# Shaping a nanobody against an OmpR/PhoB-type domain

The surface this nanobody covers is a patchwork: a tryptophan on a strand, a helix bearing aromatic and acidic side chains, and loops that offer backbone for hydrogen bonding. It belongs to an OmpR/PhoB-type domain-containing protein from Frankiaceae.

The target: MHLDRASWEARADGRRLDLTYLEFEVLDFLVRSPGRVHSRAVLLRDVWGNQGEGGPVPGERSVDVLITRLRNKIGPGRRHEIETVRRVGYRYRPAEAAAQR

The starting nanobody: QVQLVESGGGLVQAGGSLRLSCTASGRTSSIYLMAWFRQAPGKERDRVSAIAVYKGRTWYHDSVKGRFTISRDNAKNTVYLQMNSLKPEDTAVYYCAANGEDFSLGAGNYQYWGQGTQVTVSS

Predicted starting complex, target first:
Amino acid sequence: MHLDRASWEARADGRRLDLTYLEFEVLDFLVRSPGRVHSRAVLLRDVWGNQGEGGPVPGERSVDVLITRLRNKIGPGRRHEIETVRRVGYRYRPAEAAAQR
Amino acid sequence: QVQLVESGGGLVQAGGSLRLSCTASGRTSSIYLMAWFRQAPGKERDRVSAIAVYKGRTWYHDSVKGRFTISRDNAKNTVYLQMNSLKPEDTAVYYCAANGEDFSLGAGNYQYWGQGTQVTVSS
Repeated sequence: MHLDRASWEARADGRRLDLTYLEFEVLDFLVRSPGRVHSRAVLLRDVWGNQGEGGPVPGERSVDVLITRLRNKIGPGRRHEIETVRRVGYRYRPAEAAAQR
Repeated sequence: QVQLVESGGGLVQAGGSLRLSCTASGRTSSIYLMAWFRQAPGKERDRVSAIAVYKGRTWYHDSVKGRFTISRDNAKNTVYLQMNSLKPEDTAVYYCAANGEDFSLGAGNYQYWGQGTQVTVSS
């Protein structure tokens, strides 16, 4: 997984991912703190950010829809790297780190 | 719906400067990313610069880095492109573009587009 924050470009296995702005920012937020679980409320606050800057804030279900779309775009080989932690939120767990030893 | 209106294009000598403006109206709170594109005759439309509306992070195509500056005035819903040290190669129609939260950035596609403004740089 390779992200370029300056250009909003993401690649998986050499393939460019066709992400929306918010899909990119959620992915970037998760991969920067591997293993850390983020609640839906935290993702809305820190990634969407609209409440602090006067924009509308969607409901927490919008996070679930976005994560589903993001997983589908990452593809079946890597979709498991974005984990649902039931009743808590979402985290990034790279398969390579988990497979070591 | 979002409407985008550009202004500030014109004819300028090489080495000169222009400032383009793009004013958004309508449901502007749903817009997270704004960009400037340009298209020269016979060429594909290329992204020149972009700005994350709420977070402020910017991007520049390598051909304009150090010469062009994108900025936003949140109170006016306006994005600017300050173009300095202009070259004849910068001659193109410049378009403002914007994306809402559900529109994919792939293949350089944007959801909303302005009408375009002509920039001509003479030798």

Every structure and every verdict on binding here comes from computation, not experiment. Numbering is sequential along each chain, with no antibody scheme applied.

At the outset, the nanobody's CDR1 rests on target Trp8, Tyr21 and Leu22. CDR2 also touches Trp8 and Tyr21 and forms a salt bridge with target Glu25, while CDR3 runs along target Asp18 and Leu19. Mutations are always in the nanobody, and each mutant is built on and compared with the best design so far, called the template.

## Tyr54Arg, Arg57Asp and Ser104Thr

Predicted affinity for this trio: about unaltered. Position 57 gives up its salt bridge to target Glu25 and forms one with target Arg5, so it still has one opposite and one like charge nearby. Position 54 moves from target Glu53 to Gln51, and Thr104 hydrogen-bonds to target Asp18 instead of Lys73. The trades seem to cancel, and the starting design remains the template.

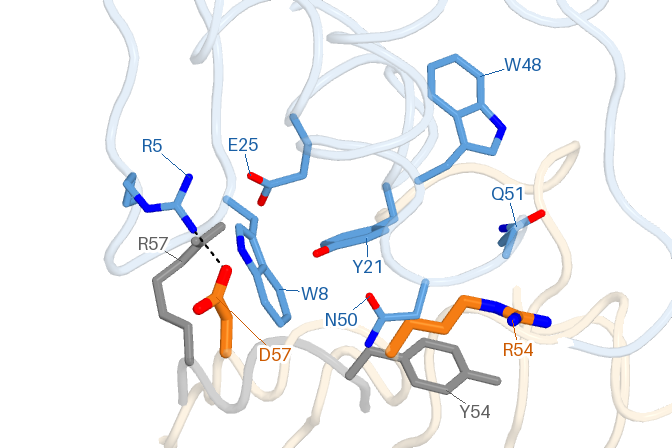
Arg57Asp and Tyr54Arg near target Arg5, Glu25 and Gln51, with old side chains in gray, new ones in orange and target residues in blue. Each close-up shows one of several predicted models, with close polar atoms joined by dashes; the description keeps to bonds found in a majority of the models.

## Gly106Arg

In the Gly106Arg mutant, predicted recognition of the target is improved over the template. Glycine offers target Asp18 only a backbone hydrogen bond, whereas arginine forms a salt bridge with it. A long, positive side chain plausibly suits this acidic loop residue. The mutant becomes the template.

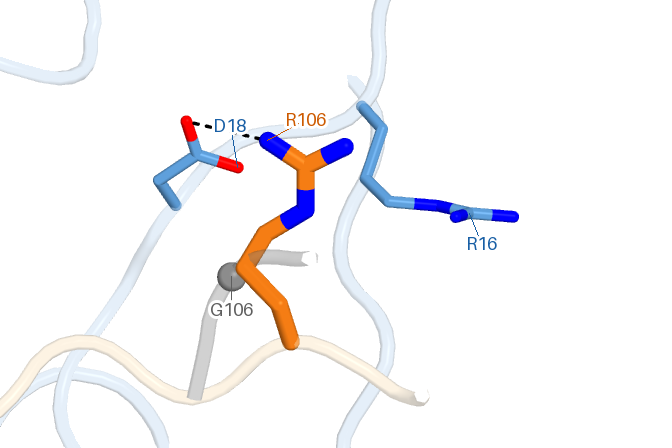
Gly106Arg with target Arg16 and Asp18.

## Tyr32Arg, Leu33Phe, Tyr54Ser and Leu105Ile

I'd call this set a heavy loser for predicted binding. No reliable binding arrangement emerges, so there are no new contacts to read. In the template, nanobody Tyr32 lies against target Tyr21, Leu22 and Pro56, Tyr54 against the target's glycine-rich loop, and both leucines against target Trp8. Disturbing so much packing at once may be the problem.

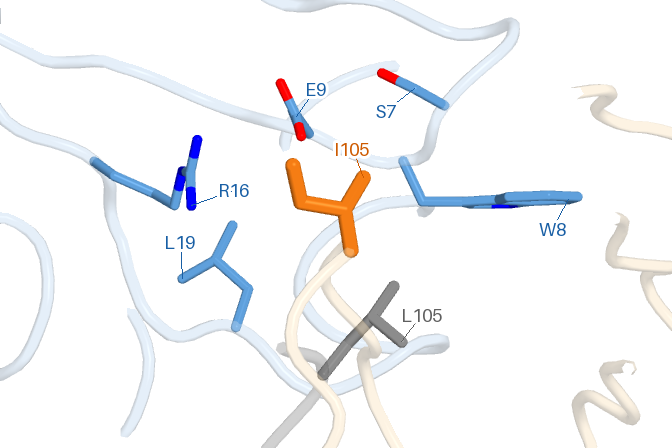
Leu105Ile, laid onto the template's pose, near target Trp8 and Leu19.

## Tyr54Asn, Arg57Asn and Ser104Phe

Predicted affinity here: severely compromised. Again the nanobody has no convincing placement. Asn57 cannot reproduce the salt bridge to target Glu25, Phe104 lacks the hydroxyl that reaches target Lys73, and Asn54 has no ring to lay against target Pro56. Any of these could contribute.

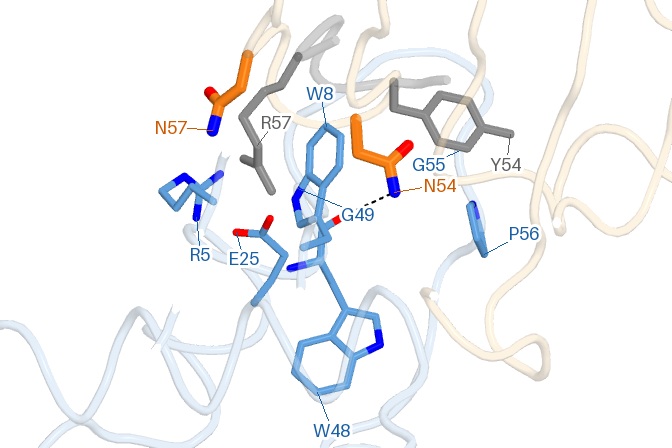
Tyr54Asn and Arg57Asn with target Arg5, Glu25 and Pro56.

## Leu33Ile, Tyr54Asn, Thr58Gly and Phe103His

This mutant is expected to recognize the target less well than the template. Ile33 keeps the contact with target Trp8, and Asn54 leaves target Gly55 and Pro56 to hydrogen-bond with Tyr21 and the Val47 backbone. Nanobody positions 58 and 103 contribute little before or after. The cost may lie in CDR3, where Ser104 loses a hydrogen bond and Arg106 its salt bridge, both to target Asp18.

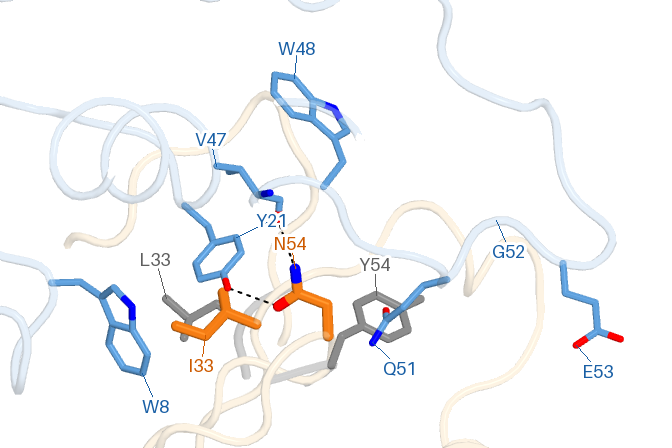
Tyr54Asn and Leu33Ile with target Trp8, Tyr21 and Val47.

## Arg57Gly

I'd call Arg57Gly a loser for predicted binding. Arginine bridges to target Glu25, hydrogen-bonds to the backbone of target Arg5 and leans on target Trp8. Glycine merely grazes Trp8. In this template, those interactions appear to be worth more than relief from the positive charge of nearby Arg5.

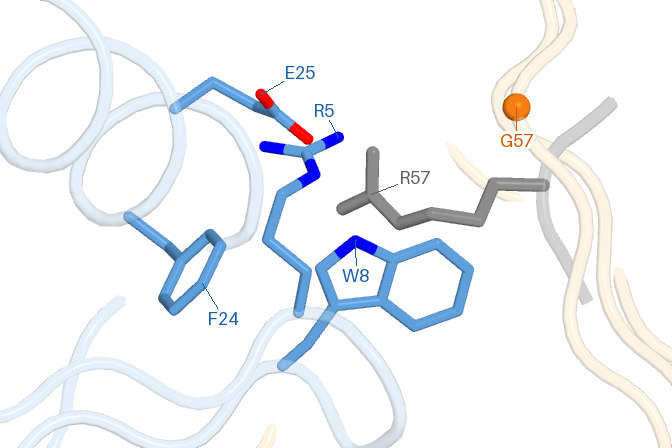
Arg57Gly with target Arg5, Trp8, Phe24 and Glu25.

## Ser29Gly, Asp102Glu and Ser104Tyr

Modelled affinity for these three: compromised. Glu102 preserves the salt bridge to target Arg69, and nanobody position 29 has only a faint contact to lose. Tyr104 rests against target Asp18 and Leu19 but drops serine's hydrogen bonds to the Asp18 backbone and Lys73. That makes it the likeliest cause, though it is not tested alone.

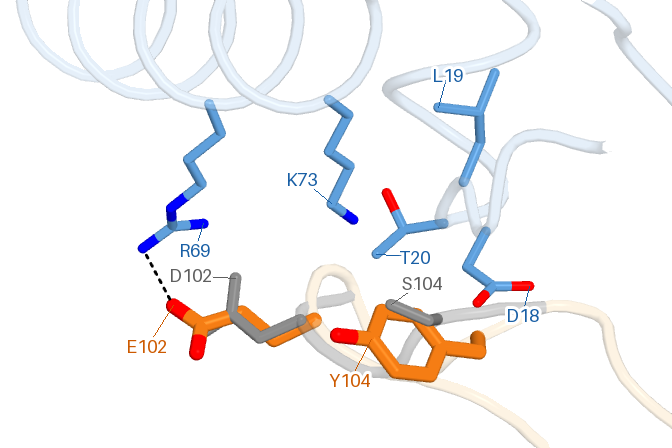
Ser104Tyr and Asp102Glu with target Asp18, Leu19, Arg69 and Lys73.

## Ser104Thr

With Ser104Thr, predicted recognition is about equal to the template's. Threonine stays against target Asp18 without serine's hydrogen bonds, while nanobody Glu101 picks up target Leu22. Those bonds are evidently dispensable here, so the previous mutant may have suffered more from tyrosine's bulk or its companion mutations. The template keeps serine.

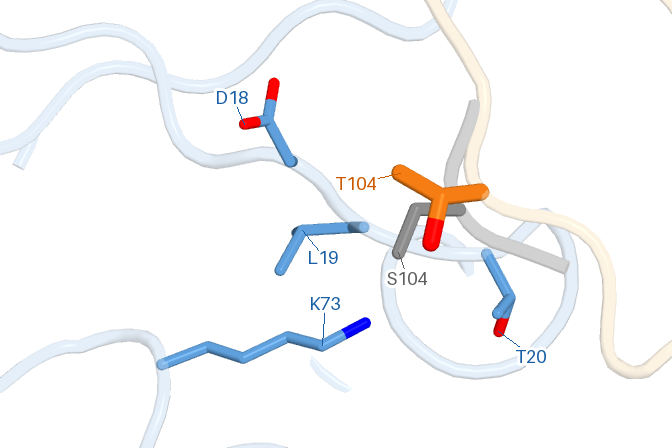
Ser104Thr with target Asp18, Leu19 and Lys73.

## Ile51His, Thr58Gln, Phe103Leu and Ser104Asn

By the prediction, this combination is a loser for binding. Asn104 hydrogen-bonds to target Asp18 and Lys73 and touches Leu19, while the other three positions have at most glancing contacts before and after. The contacts do not explain the decline.

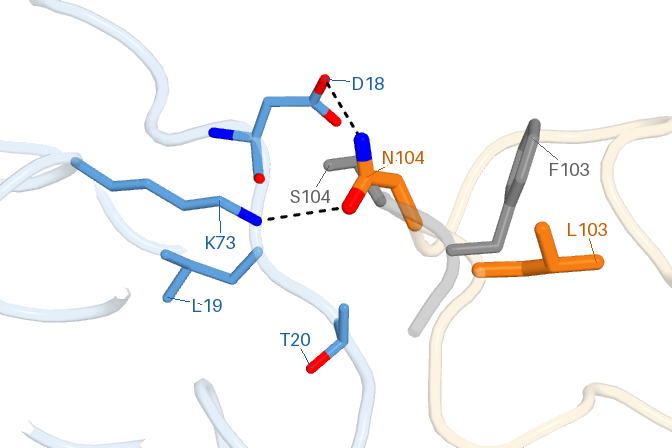
Ser104Asn and Phe103Leu with target Asp18, Thr20 and Lys73.

## Leu33Trp, Phe103Tyr and Ser104Trp

Expected affinity: severely compromised. The model finds no dependable pose. One tryptophan replaces a leucine already touching target Trp8, and the other replaces a small serine beside target Asp18, so crowding is a reasonable guess. Tyr103 adds just a hydroxyl to a ring that skims the target.

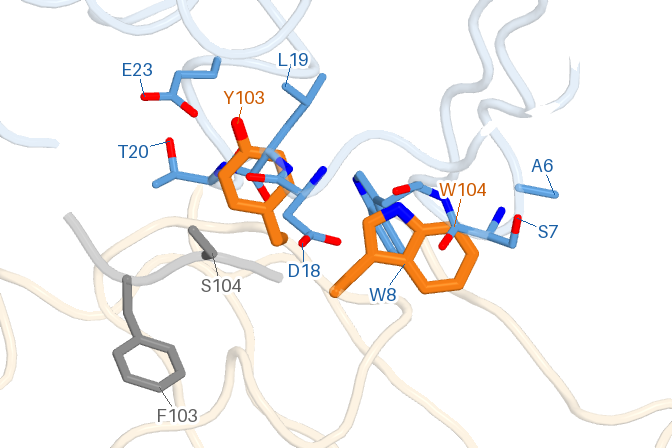
Ser104Trp and Phe103Tyr, laid onto the template's pose, near target Asp18, Leu19 and Thr20.

## Ala50Leu, Ile51Val, Phe103Tyr and Ser104Arg

Predicted recognition is far poorer than in the template, with no trustworthy pose. Leu50 adds bulk where alanine brushes target Trp8, and Arg104 brings a long, positive side chain to the spot where serine bonds with target Lys73. Either could be disruptive, but the four mutations cannot be separated.

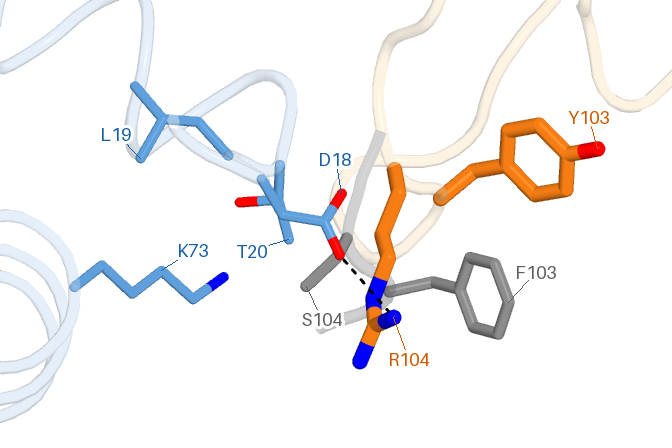
Ser104Arg and Phe103Tyr with target Asp18, Thr20 and Lys73.

## Ala52Gly, Tyr54Gly, Lys55Arg and Ser104Thr

I'd call this quartet a winner for predicted binding. Where nanobody Lys55 hardly meets the target, Arg55 lies against target Glu25 and Val47 and forms salt bridges with Glu25 and Asp28, despite the like charge of target Arg32. The two new glycines shed their side-chain packing and may give CDR2 room to settle.

Nanobody Arg57 also shifts, leaving target Arg5 for Tyr21 and Phe24, and Thr104 hydrogen-bonds to target Asp18. The acidic pair is an appealing explanation, but credit belongs to the group. All four mutations enter the template.

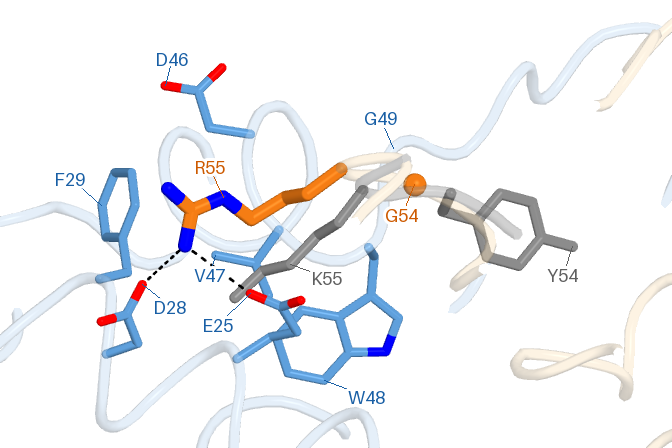
Lys55Arg and Tyr54Gly, with the old nanobody laid onto the new pose, near target Glu25, Asp28 and Val47.

## Arg57Asp, Thr104Ile and Arg106Gly

Computed affinity for this mutant: severely compromised. Asp57 puts a negative charge beside target Glu25, this time with no salt bridge to Arg5 in return, and nanobody Arg55 loses its hold on Glu25 too. Ile104 cannot donate threonine's hydrogen bond to target Asp18, and Gly106 loses contact with it. Two acidic footholds weaken together, which probably accounts for the large drop.

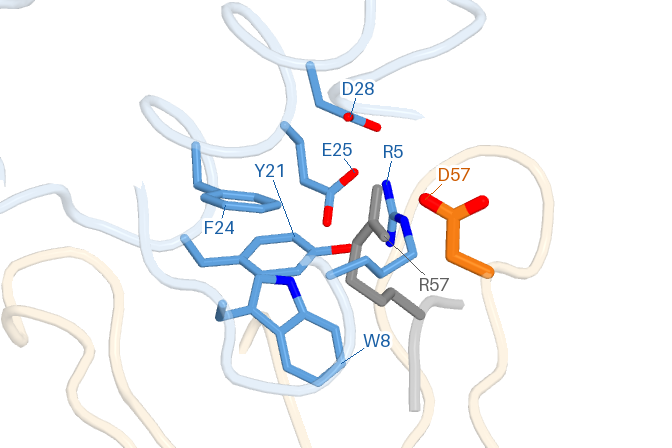
Arg57Asp with target Arg5, Glu25 and Asp28.

## Tyr32Leu, Ala50Trp and Arg106His

This mutant is predicted to recognize the target far less well than the template. Leu32 keeps target Leu22 but loses Trp48, and His106 falls away from target Asp18. Trp50 reaches target Trp8 and Tyr21, yet the pose shifts and nanobody Leu33 loses Trp8. The large ring may be displacing its neighbors.

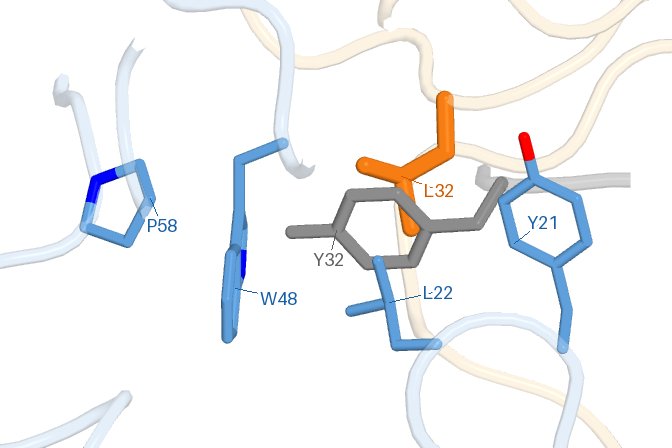
Tyr32Leu with target Tyr21, Leu22 and Trp48.

## Arg57Pro, Glu101Asp, Phe103Met and Thr104Ala

I'd expect these four to be a heavy loser for binding. Pro57 touches only target Arg5, and nanobody Arg55 no longer lies against target Glu25 and Val47, perhaps because proline constrains the loop. The shorter Asp101 loses a salt bridge to target Arg69 and a hydrogen bond to Thr20. Ala104 gives up the hydrogen bond to target Asp18, while Met103 stays peripheral.

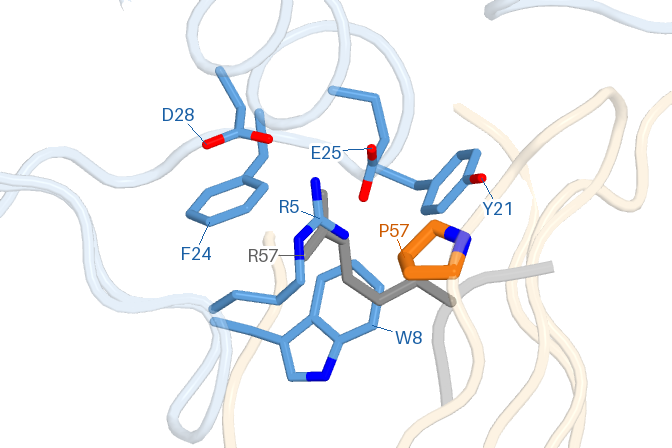
Arg57Pro with target Arg5, Tyr21, Glu25 and Asp28.

## Tyr32Leu, Ala50Val, Arg55Leu and Arg57Tyr

Predicted affinity: severely compromised. Leu55 moves to target Phe29 and Asp46, and Tyr57 to target Arg5 and Arg32, leaving neither to pair with target Glu25 and Asp28. That seems the main loss. Leu32 also gives up target Trp48, and although Val50 keeps target Trp8, nanobody Leu33 loses it.

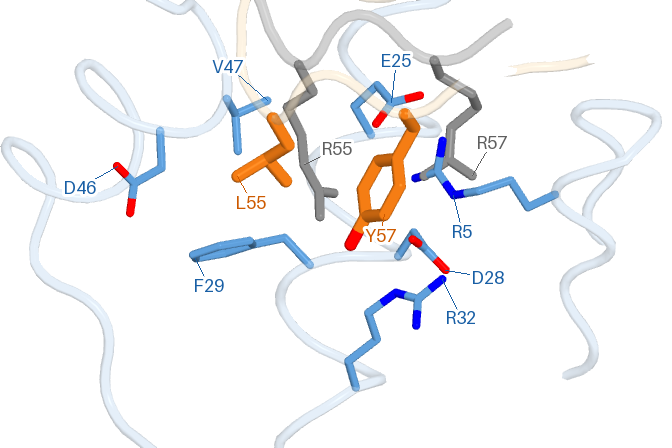
Arg57Tyr and Arg55Leu with target Glu25, Asp28, Phe29 and Arg32.

## Arg57Gly, Phe103Tyr and Gly108Asp

In this mutant, modelled recognition is improved over the template. Gly57 trades arginine's salt bridges and packing for a backbone hydrogen bond to target Tyr21. Tyr103 only skims the target, and Asp108 makes no lasting contact. Meanwhile, nanobody Arg27, Thr28 and Ser29 engage the target's loop from Gly52 to Gly54.

Arg57Gly alone lowers predicted binding in the earlier template. Here Arg55 covers the target's acidic pair, which may make a second arginine expendable, though the companion mutations could matter too. All three are kept.

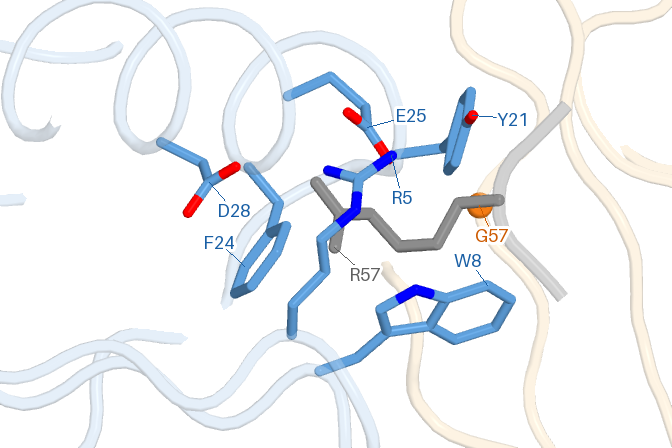
Arg57Gly with target Tyr21, Glu25 and Asp28.

## What this target wants from a binder

That last mutant is the best overall, with a confidently modelled interface and far better predicted binding than the start. It carries Ala52Gly, Tyr54Gly, Lys55Arg, Arg57Gly, Phe103Tyr, Ser104Thr, Gly106Arg and Gly108Asp.

The final sequence: QVQLVESGGGLVQAGGSLRLSCTASGRTSSIYLMAWFRQAPGKERDRVSAIGVGRGGTWYHDSVKGRFTISRDNAKNTVYLQMNSLKPEDTAVYYCAANGEDYTLRADNYQYWGQGTQVTVSS

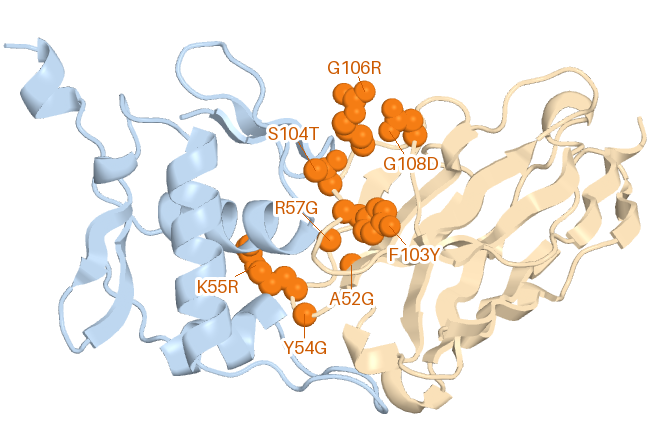
The final complex, with the target in pale blue, the nanobody in pale orange and side chains that differ from the start as orange spheres.

The predictions favor arginine facing the target's acidic residues: nanobody position 55 for Glu25 and Asp28, and position 106 for Asp18. Gly106Arg is the only mutation shown to help on its own, although its final contact is packing rather than a salt bridge. Nanobody Glu101 supplies the opposite pairing, with target Arg69.

Around target Trp8 and Tyr21, the predictions favor modest hydrophobic side chains: nanobody Leu33, Ala50 and Leu105, with Trp59 also against Trp8 and Tyr32 on target Leu22. Position 104 does best with serine or threonine. Glycines at nanobody positions 52, 54 and 57 suit the design once Arg55 is present. Backbone hydrogen bonds complete the interface, from nanobody Leu105 to target Leu19 and from CDR1 to target Glu53.

They disfavor bulk at nanobody positions 33, 50 and 104, and replacing Tyr32, although that evidence comes from combined mutations. Above all, they argue against leaving target Glu25 without a positive partner unless another interaction makes up for it.